# An antibody Fv against a Bacteroidota nucleotidyl transferase domain protein

## The starting design

The starting design is an antibody Fv set against a polymerase nucleotidyl transferase domain-containing protein from Bacteroidota, possibly one domain of it. All structures and binding outcomes here are computed, and none is measured.

Target: MIGKELANNIIEVLLPYMPSKIGIFGSYARNENKEGSDLDILISLKKPISLLKLVQLQQTLTDDLGIPVDLVTENSLKNPRLKQFIYHDLVTIYNEEE

Starting Fv: VH: EVQLVESGGGLVQPGGSLRLSCAASGFTLSSYYIHWVRQAPGKGLEWVARIYASDGNTNYADSVKGRFTISADTSKNTAYLQMNSLRAEDTAVYYCARDKRPSGSIVLAYWGQGTLVTVSS VL: DIQMTQSPSSLSASVGDRVTITCRASQDIGAFLAWYQQKPGKAPKLLIYSADRLESGVPSRFSGSGSGTDFTLTISSLQPEDFATYYCQQGDSLPVTFGQGTKVEIK

Predicted structure:
């Protein structure tokens, strides 16, 4: 599945933004990622952020990790089918209640 | 082992200039922000400037804008602080420091031991 | 600019005491807060980052808490080697700003 080192790096970059949960989905979660694959991250934030701030955070993750990142907030998931697909593959790497 | 070693401090008259060096080892300078932070004798810490050597992006505190220039020479793995038009209030120990991570929030995980700059008539 | 205000400015405590230092930001900085220890004649040393994360090699008697504007550094059982000045620092926005420092003296 996703390596412990990469998971720890993702968590370290995101912690200052006060996430309640962080998960990985898509090809990285299924171990189907190839060179150039996007790293798909689902994040739940205690405090909502603007779309501009979300784009800036996505770029920060990409720059720090050296991997193209696709960052999705949990409250932006309105489509039930997409939500079902994402949660089916979701690998939770951080949960503040644990 | 990550190390930062400052040099170039000394005694200078008001209006004078000095160039400080921050020699880095144990990491590639261009991969991180390098900061200068100063501390006047008996006082707290004051952030001065930073540079990301890879793209040359710089930021300065208002107190030094137009007088100080931060730069980097990646071939020597060294950052510099050119200080012009020095004033008595620039008297301080000058530290260079590196962020914990390549980018993201500012967390100064590595510090040099500092170099003293004294600006006095 | 984000102002960082520490309390108290200084304190004296005995070995074994629980010591609490507070830091307040003039605006919401999330968890973009670090704590540093500085001993006389030495460079600052990172203790806590992201408000509550302990830096590697730092004793577990140090802990951080808080988010938004109010933050706390706690030393659960003060040791003689903890004599130092402590600084908080926000890393949310430029310019980087530090609290004025808290000097901890051992009785």
């Amino acid at each position: 599945m996703i390596g412990k080192e990469l998971a720890n790096n993702i968590i370290e970059v995101l912690l200052p933004y006060m996430p309640s949960k962080i998960g990985i989905f898509g090809s990285y979660a299924r171990n189907e990622n190839k060179e150039g694959s996007d790293l798909d991250i689902l994040i739940s934030l205690k405090k909502p952020i603007s779309l501009l701030k979300l784009v800036q955070l996505q770029q920060t993750l990409t720059d720090d990790l050296g991997i193209p990142v696709d960052l999705v907030t949990e409250n932006s998931l309105k489509n039930p089918r997409l939500k079902q697909f994402i949660y089916h593959d979701l690998v939770t790497i951080y949960n503040e209640e644990e | 082992e990550v190390q930062l070693v400052e040099s170039g401090g000394g005694l200078v008259q008001p209006g004078g200039s000095l160039r400080l060096s921050c020699a880095a080892s144990g990491f590639t300078l261009s991969s991180y922000y390098i900061h200068w932070v100063r501390q006047a004798p008996g006082k707290g810490l004051e952030w001065v400037a930073r540079i990301y050597a890879s793209d040359g992006n710089t930021n300065y505190a208002d107190s030094v804008k137009g007088r100080f220039t931060i730069s980097a020479d990646t071939s020597k793995n060294t950052a510099y602080l050119q200080m012009n038009s020095l004033r008595a209030e620039d008297t301080a120990v000058y530290y260079c420091a590196r962020d914990k991570r390549p980018s993201g929030s500012i967390v100064l995980a590595y510090w040099g031991q500092g170099t003293l700059v004294t600006v006095s008539s | 600019d984000i102002q960082m205000t520490q309390s108290p400015s200084s304190l004296s405590a005995s070995v074994g005491d629980r010591v609490t230092i507070t830091c307040r930001a003039s605006q919401d900085i999330g968890a973009f807060l670090a704590w540093y220890q500085q001993k006389p004649g030495k460079a600052p040393k990172l203790l806590i980052y992201s408000a509550d994360r302990l830096e590697s090699g730092v004793p577990s008697r140090f802990s951080g808490s808080g988010s938004g504007t109010d933050f706390t550094l706690t030393i659960s059982s003060l040791q003689p080697e903890d004599f130092a000045t402590y600084y908080c620092q926000q890393g949310d926005s430029l310019p980087v700003t530090f609290g004025q420092g808290t000097k901890v003296e051992i009785k």

Numbering runs sequentially along each chain. Binder residues are marked VH or VL, and unmarked residues belong to the target.

In CDR-H3, VH Arg101 lies against Glu12 and Val13 and forms a salt bridge with Asp64. VH Pro102 rests on that same aspartate, and the backbone of VH Ser103 hydrogen-bonds to it.

In CDR-L1, VL Asp28 pairs with Lys47, VL Ala31 makes a backbone-to-backbone hydrogen bond with Pro16, and VL Phe32 covers Pro16 and Tyr17. Framework residue VL Tyr49 hydrogen-bonds to Glu12, while VL Arg53 of CDR-L2 leans on Leu15.

Each design is made from, and compared with, the best one so far, called the parent.

## Design 1: VH p.Arg101Lys

With VH p.Arg101Lys introduced, predicted affinity for the target falls. The arginine spans Glu12, Val13 and Asp64, whereas the lysine variant has no reliable placement. Lysine keeps the charge, so the reach or flat guanidinium group of arginine probably matters. The parent stays.

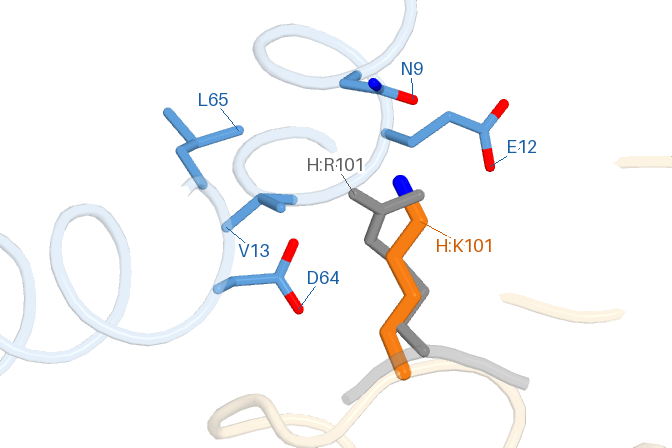
VH p.Arg101Lys laid onto the parent's pose near Glu12, Val13 and Asp64, with the old side chain gray, the new one orange and target residues blue. Here and below, any dashes link polar atoms that lie close in one sampled model; the description keeps to bonds found in a majority of the models.

## Design 2: VH p.Lys100Pro

Predicted binding after VH p.Lys100Pro is reduced. The lysine only grazes Glu12, yet the proline variant cannot be placed with confidence. Proline restricts the backbone and may distort CDR-H3 just ahead of VH Arg101. The mutation is dropped.

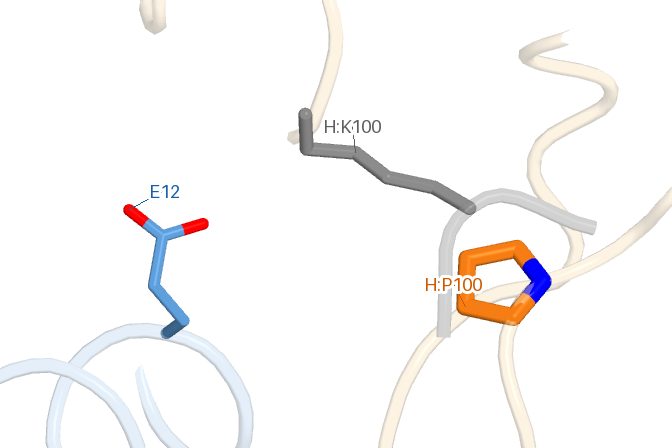
VH p.Lys100Pro overlaid on the parent's pose beside Glu12.

## Design 3: VH p.Ser103Thr and VL p.Phe32Leu

If VH p.Ser103Thr and VL p.Phe32Leu go in together, the parent remains the better predicted binder. One mutation branches a residue that hydrogen-bonds to Asp64, and the other removes the ring over Pro16 and Tyr17. The complex becomes uncertain, and this design cannot separate their effects. Neither is kept.

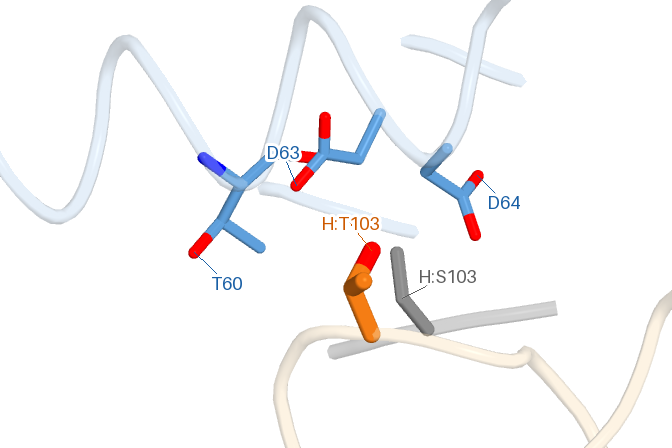
VH p.Ser103Thr on the parent's pose, with Thr60, Asp63 and Asp64.

## Design 4: VL p.Arg53Lys

For VL p.Arg53Lys, the model expects binding to fall. The arginine lies along Leu15, and with lysine no dependable arrangement emerges. Charge is conserved, which suggests that the longer side chain and its broad tip contribute. Arginine stays.

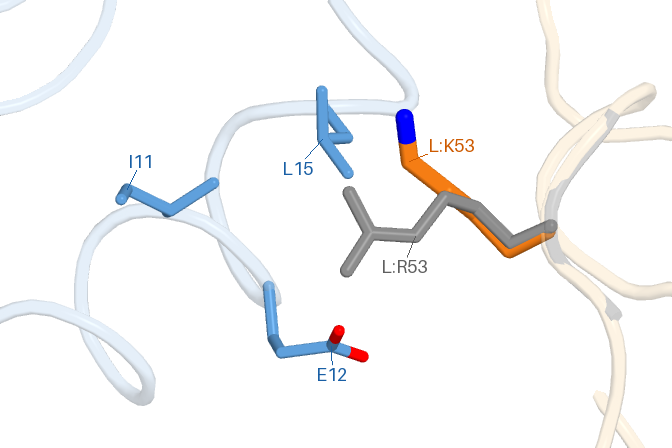
VL p.Arg53Lys superposed on the parent's pose near Ile11, Glu12 and Leu15.

## Design 5: VH p.Ile34Met

Applied to the parent, VH p.Ile34Met favors predicted binding. Neither side chain at this CDR-H1 position makes steady contact with the target, so direct contacts do not explain the gain. This position usually points into the VH core, where flexible methionine might alter how the loops are supported.

This design becomes the parent. In its model, VH Arg101 also packs against Asn9 and hydrogen-bonds to it, and VH Ser103 hydrogen-bonds to the backbone of Thr60.

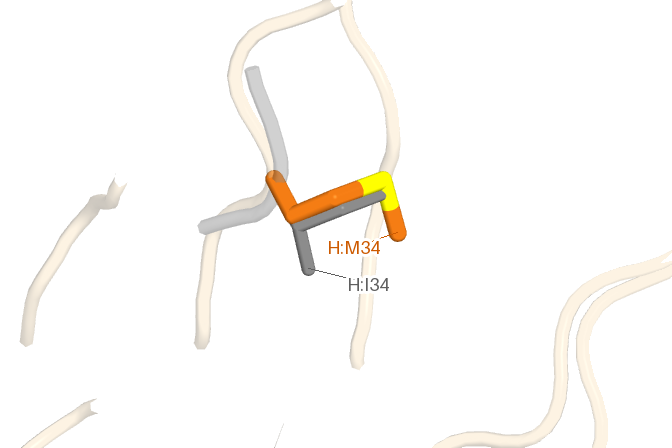
VH p.Ile34Met, with no target residue close enough to draw.

## Design 6: VH p.Arg101Tyr

With VH p.Arg101Tyr in place, computed affinity falls sharply. The arginine links Asn9 to Asp64, while the tyrosine variant finds no convincing fit. A neutral ring can pack but cannot form the salt bridge, a likely part of the loss. The parent stands.

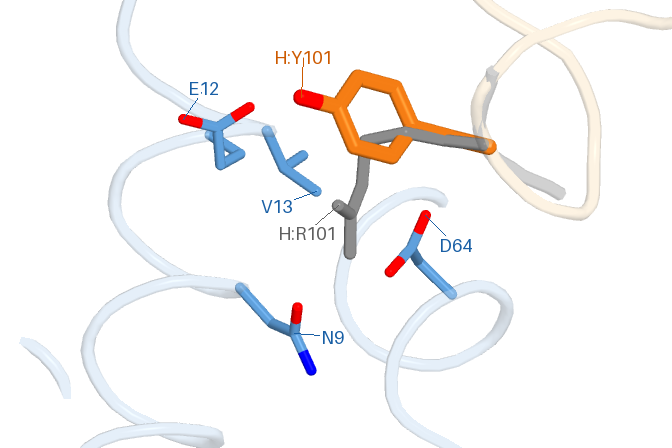
VH p.Arg101Tyr laid onto the parent's pose among Asn9, Glu12, Val13 and Asp64.

## Design 7: VH p.Ser103Thr

Modelled binding after VH p.Ser103Thr alone is greatly reduced. Serine hydrogen-bonds to the Thr60 backbone, whereas the threonine variant's position is uncertain. The hydroxyl is retained, so the added methyl group may crowd the target or strain the loop. It is not carried forward.

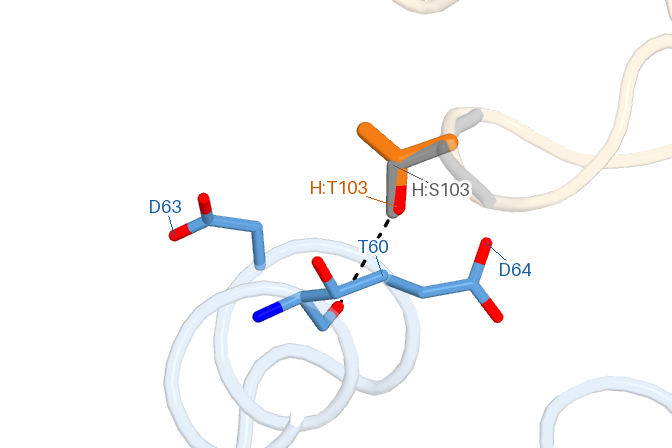
VH p.Ser103Thr with Thr60, Asp63 and Asp64.

## Design 8: VL p.Phe32Ile

If VL p.Phe32Ile goes ahead, the parent is by far the better predicted binder. The phenylalanine contacts with Pro16 and Tyr17 give way to an unresolved interface. Aromatic faces pack well against proline and tyrosine rings, and branched isoleucine, though hydrophobic, probably cannot reproduce that fit. Phenylalanine stays.

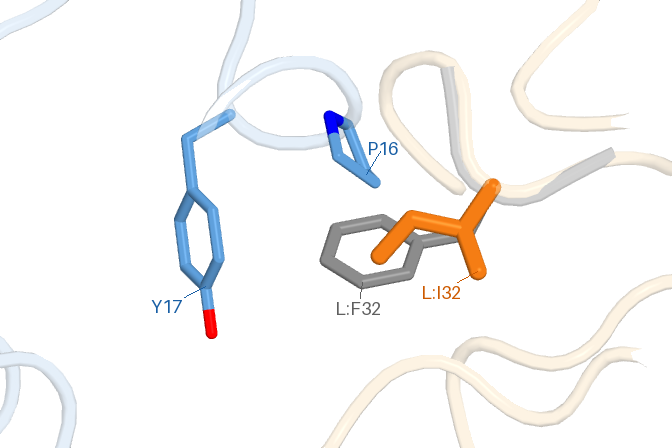
VL p.Phe32Ile overlaid on the parent's pose at Pro16 and Tyr17.

## Design 9: VH p.Arg101Leu and VL p.Ser50Asp

For VH p.Arg101Leu with VL p.Ser50Asp, the model expects binding to fall steeply. Leucine can form neither the Asn9 hydrogen bond nor the Asp64 salt bridge. Aspartate puts a charge where serine just brushes the nonpolar Leu15 and Pro16. The variant has no trustworthy placement, and either mutation could be responsible. Both are dropped.

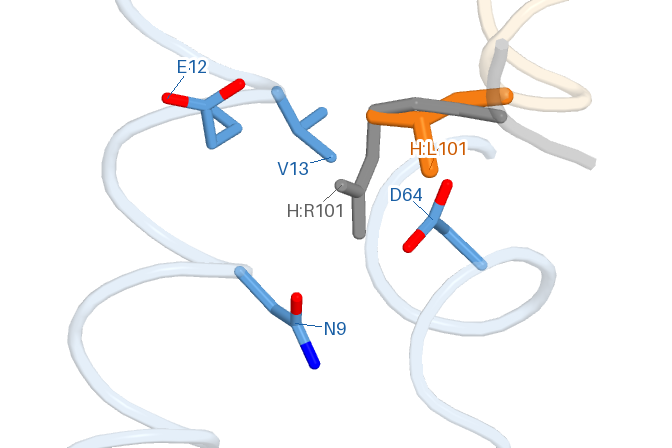
VH p.Arg101Leu on the parent's pose, with Asn9, Glu12, Val13 and Asp64.

## Design 10: VH p.Arg101Lys

Applied to the current parent, VH p.Arg101Lys strongly disfavors predicted binding. Again the lysine variant cannot be positioned reliably. Arginine here engages both Asn9 and Asp64, which a single amino group would presumably struggle to do. The parent is unchanged.

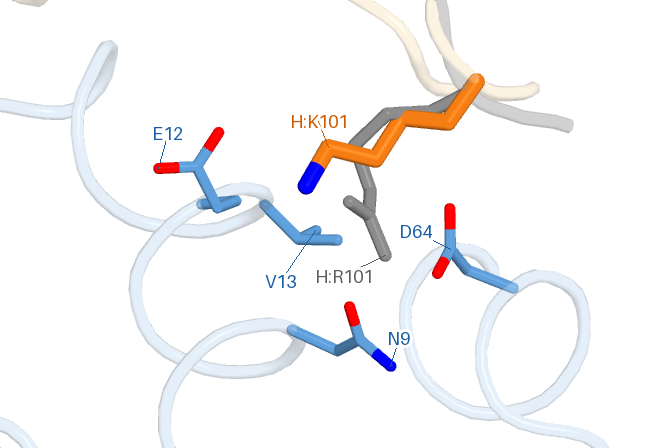
VH p.Arg101Lys superposed on the parent's pose near Asn9, Glu12, Val13 and Asp64.

## Design 11: VH p.Arg101His

With VH p.Arg101His introduced, expected affinity drops steeply, and the model settles on no clear complex. Histidine can hydrogen-bond, but it is short and mostly uncharged at neutral pH. Taken with lysine and tyrosine, this suggests that spanning Asn9 to Asp64 takes length, charge and several hydrogen-bond donors together. Arginine is retained.

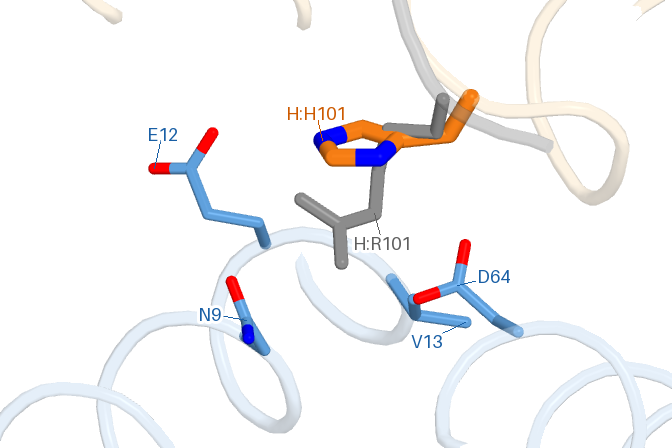
VH p.Arg101His laid onto the parent's pose beside Asn9, Glu12, Val13 and Asp64.

## Design 12: VL p.Phe32Arg

Predicted binding after VL p.Phe32Arg is much reduced. The packing over Pro16 and Tyr17 has no dependable counterpart in the variant. Like isoleucine, arginine lacks the aromatic ring that seems to suit this patch, and its charge may also sit poorly near Lys53. The mutation is discarded.

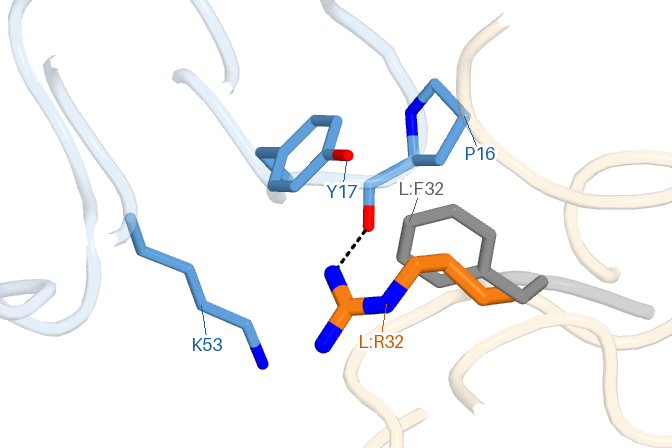
VL p.Phe32Arg with Pro16, Tyr17 and Lys53.

## Design 13: VL p.Gly30Leu

If VL p.Gly30Leu goes in, the parent is far outperformed as a predicted binder. Glycine makes only glancing contact with Pro16 and Met18, whereas leucine packs against Tyr17 and Met18. It probably covers a hydrophobic surface that was left open. Elsewhere, VL Asp92 in CDR-L3 gains a salt bridge with Lys53, which may add to the effect. This design becomes the parent.

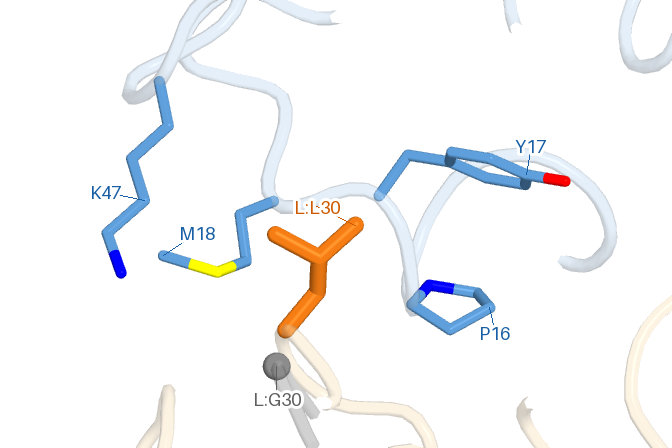
VL p.Gly30Leu with Pro16, Tyr17, Met18 and Lys47.

## Design 14: VH p.Ser103Asp

For VH p.Ser103Asp, the model expects a large fall in binding. In this parent, serine hydrogen-bonds to the backbone of Thr60 and Asp64. Aspartate touches both residues but loses those bonds and brings its negative charge close to Asp64. Repulsion probably compounds the cost of a larger side chain. The parent stays.

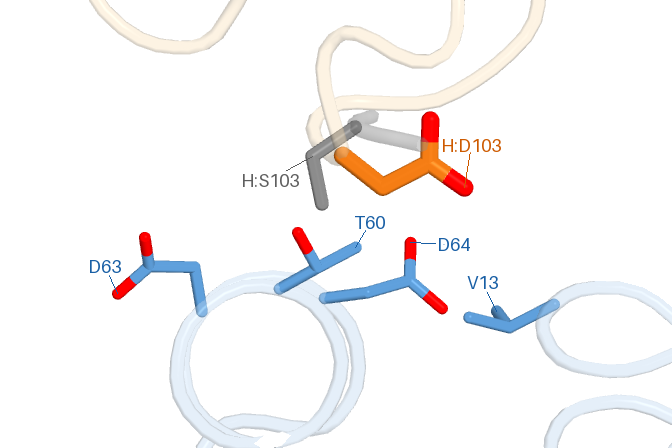
VH p.Ser103Asp with Val13, Thr60, Asp63 and Asp64.

## Design 15: VH p.Tyr52Arg and VH p.Ser103Ala

Applied together, VH p.Tyr52Arg and VH p.Ser103Ala favor predicted binding. The CDR-H2 tyrosine has no lasting target contact, while arginine reaches Asp63 and forms a salt bridge. Alanine gives up serine's hydrogen bonds and nestles against Asp63 and Asp64.

A positive charge and a small neutral residue plausibly suit this acidic patch, but neither mutation is tested alone, so the credit belongs to the pair. Both enter the new parent.

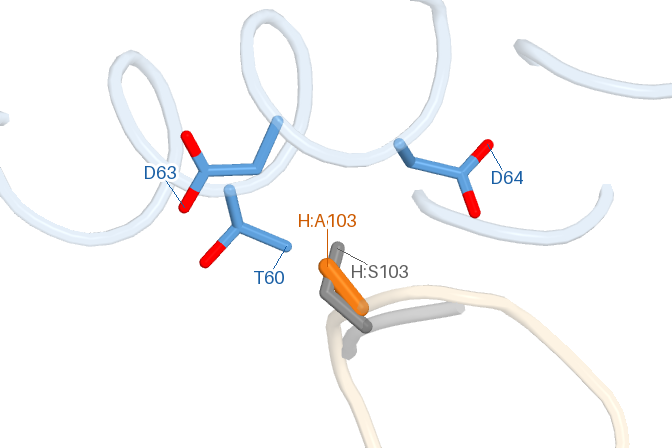
VH p.Ser103Ala with Thr60, Asp63 and Asp64.

## Design 16: VH p.Gly104Leu

With VH p.Gly104Leu introduced, predicted affinity falls sharply. Glycine scarcely reaches Thr60 and leucine packs against it, so the contacts alone do not explain the loss. The loop may need glycine's backbone freedom, or have little room for bulk. Glycine stays.

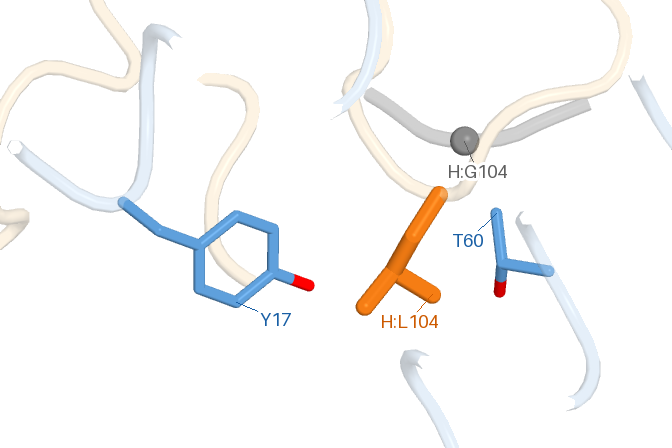
VH p.Gly104Leu with Tyr17 and Thr60.

## The best design

Design 15 is the best overall, with a confidently modelled interface and far better predicted binding than the start. It carries VH p.Ile34Met, VH p.Tyr52Arg, VH p.Ser103Ala and VL p.Gly30Leu.

Final Fv: VH: EVQLVESGGGLVQPGGSLRLSCAASGFTLSSYYMHWVRQAPGKGLEWVARIRASDGNTNYADSVKGRFTISADTSKNTAYLQMNSLRAEDTAVYYCARDKRPAGSIVLAYWGQGTLVTVSS VL: DIQMTQSPSSLSASVGDRVTITCRASQDILAFLAWYQQKPGKAPKLLIYSADRLESGVPSRFSGSGSGTDFTLTISSLQPEDFATYYCQQGDSLPVTFGQGTKVEIK

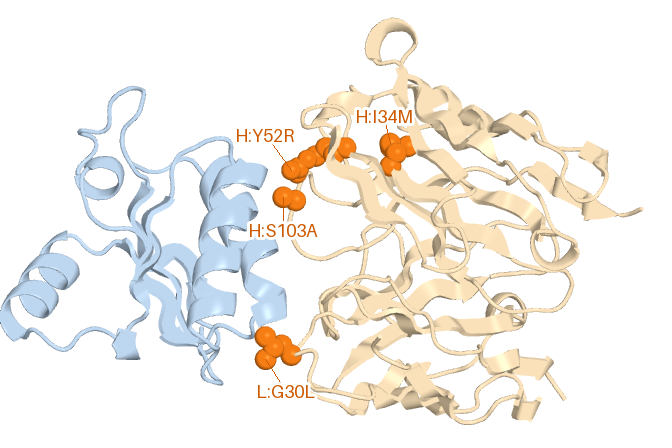
The final complex, with the target pale blue, the binder pale orange and side chains that differ from the start as orange spheres.

## What this target wants from a binder

On the acidic helical surface, the predictions favor arginine at VH 101, lying across Glu12 and Val13 and linking Asn9 to Asp64. They also favor arginine at VH 52, facing Asp63, in combination with alanine at VH 103. The neighboring loop does best with lysine at VH 100 and glycine at VH 104, and methionine at VH 34 appears to help indirectly.

Around Pro16, Tyr17 and Met18, they favor hydrophobic cover: an aromatic ring at VL 32 and leucine at VL 30. Arginine is preferred to lysine at VL 53, where it lies on Leu15 and, in the final model, hydrogen-bonds to Tyr94. VL Asp28 and VL Asp92 pair with Lys47 and Lys53, and VL Ala31 and VL Tyr49 hydrogen-bond to Pro16 and Glu12, though none of these binder positions is varied.

The predictions argue against every tested replacement of VH Arg101 or VL Phe32, against proline at VH 100, against a branched or acidic residue at VH 103, and against leucine at VH 104.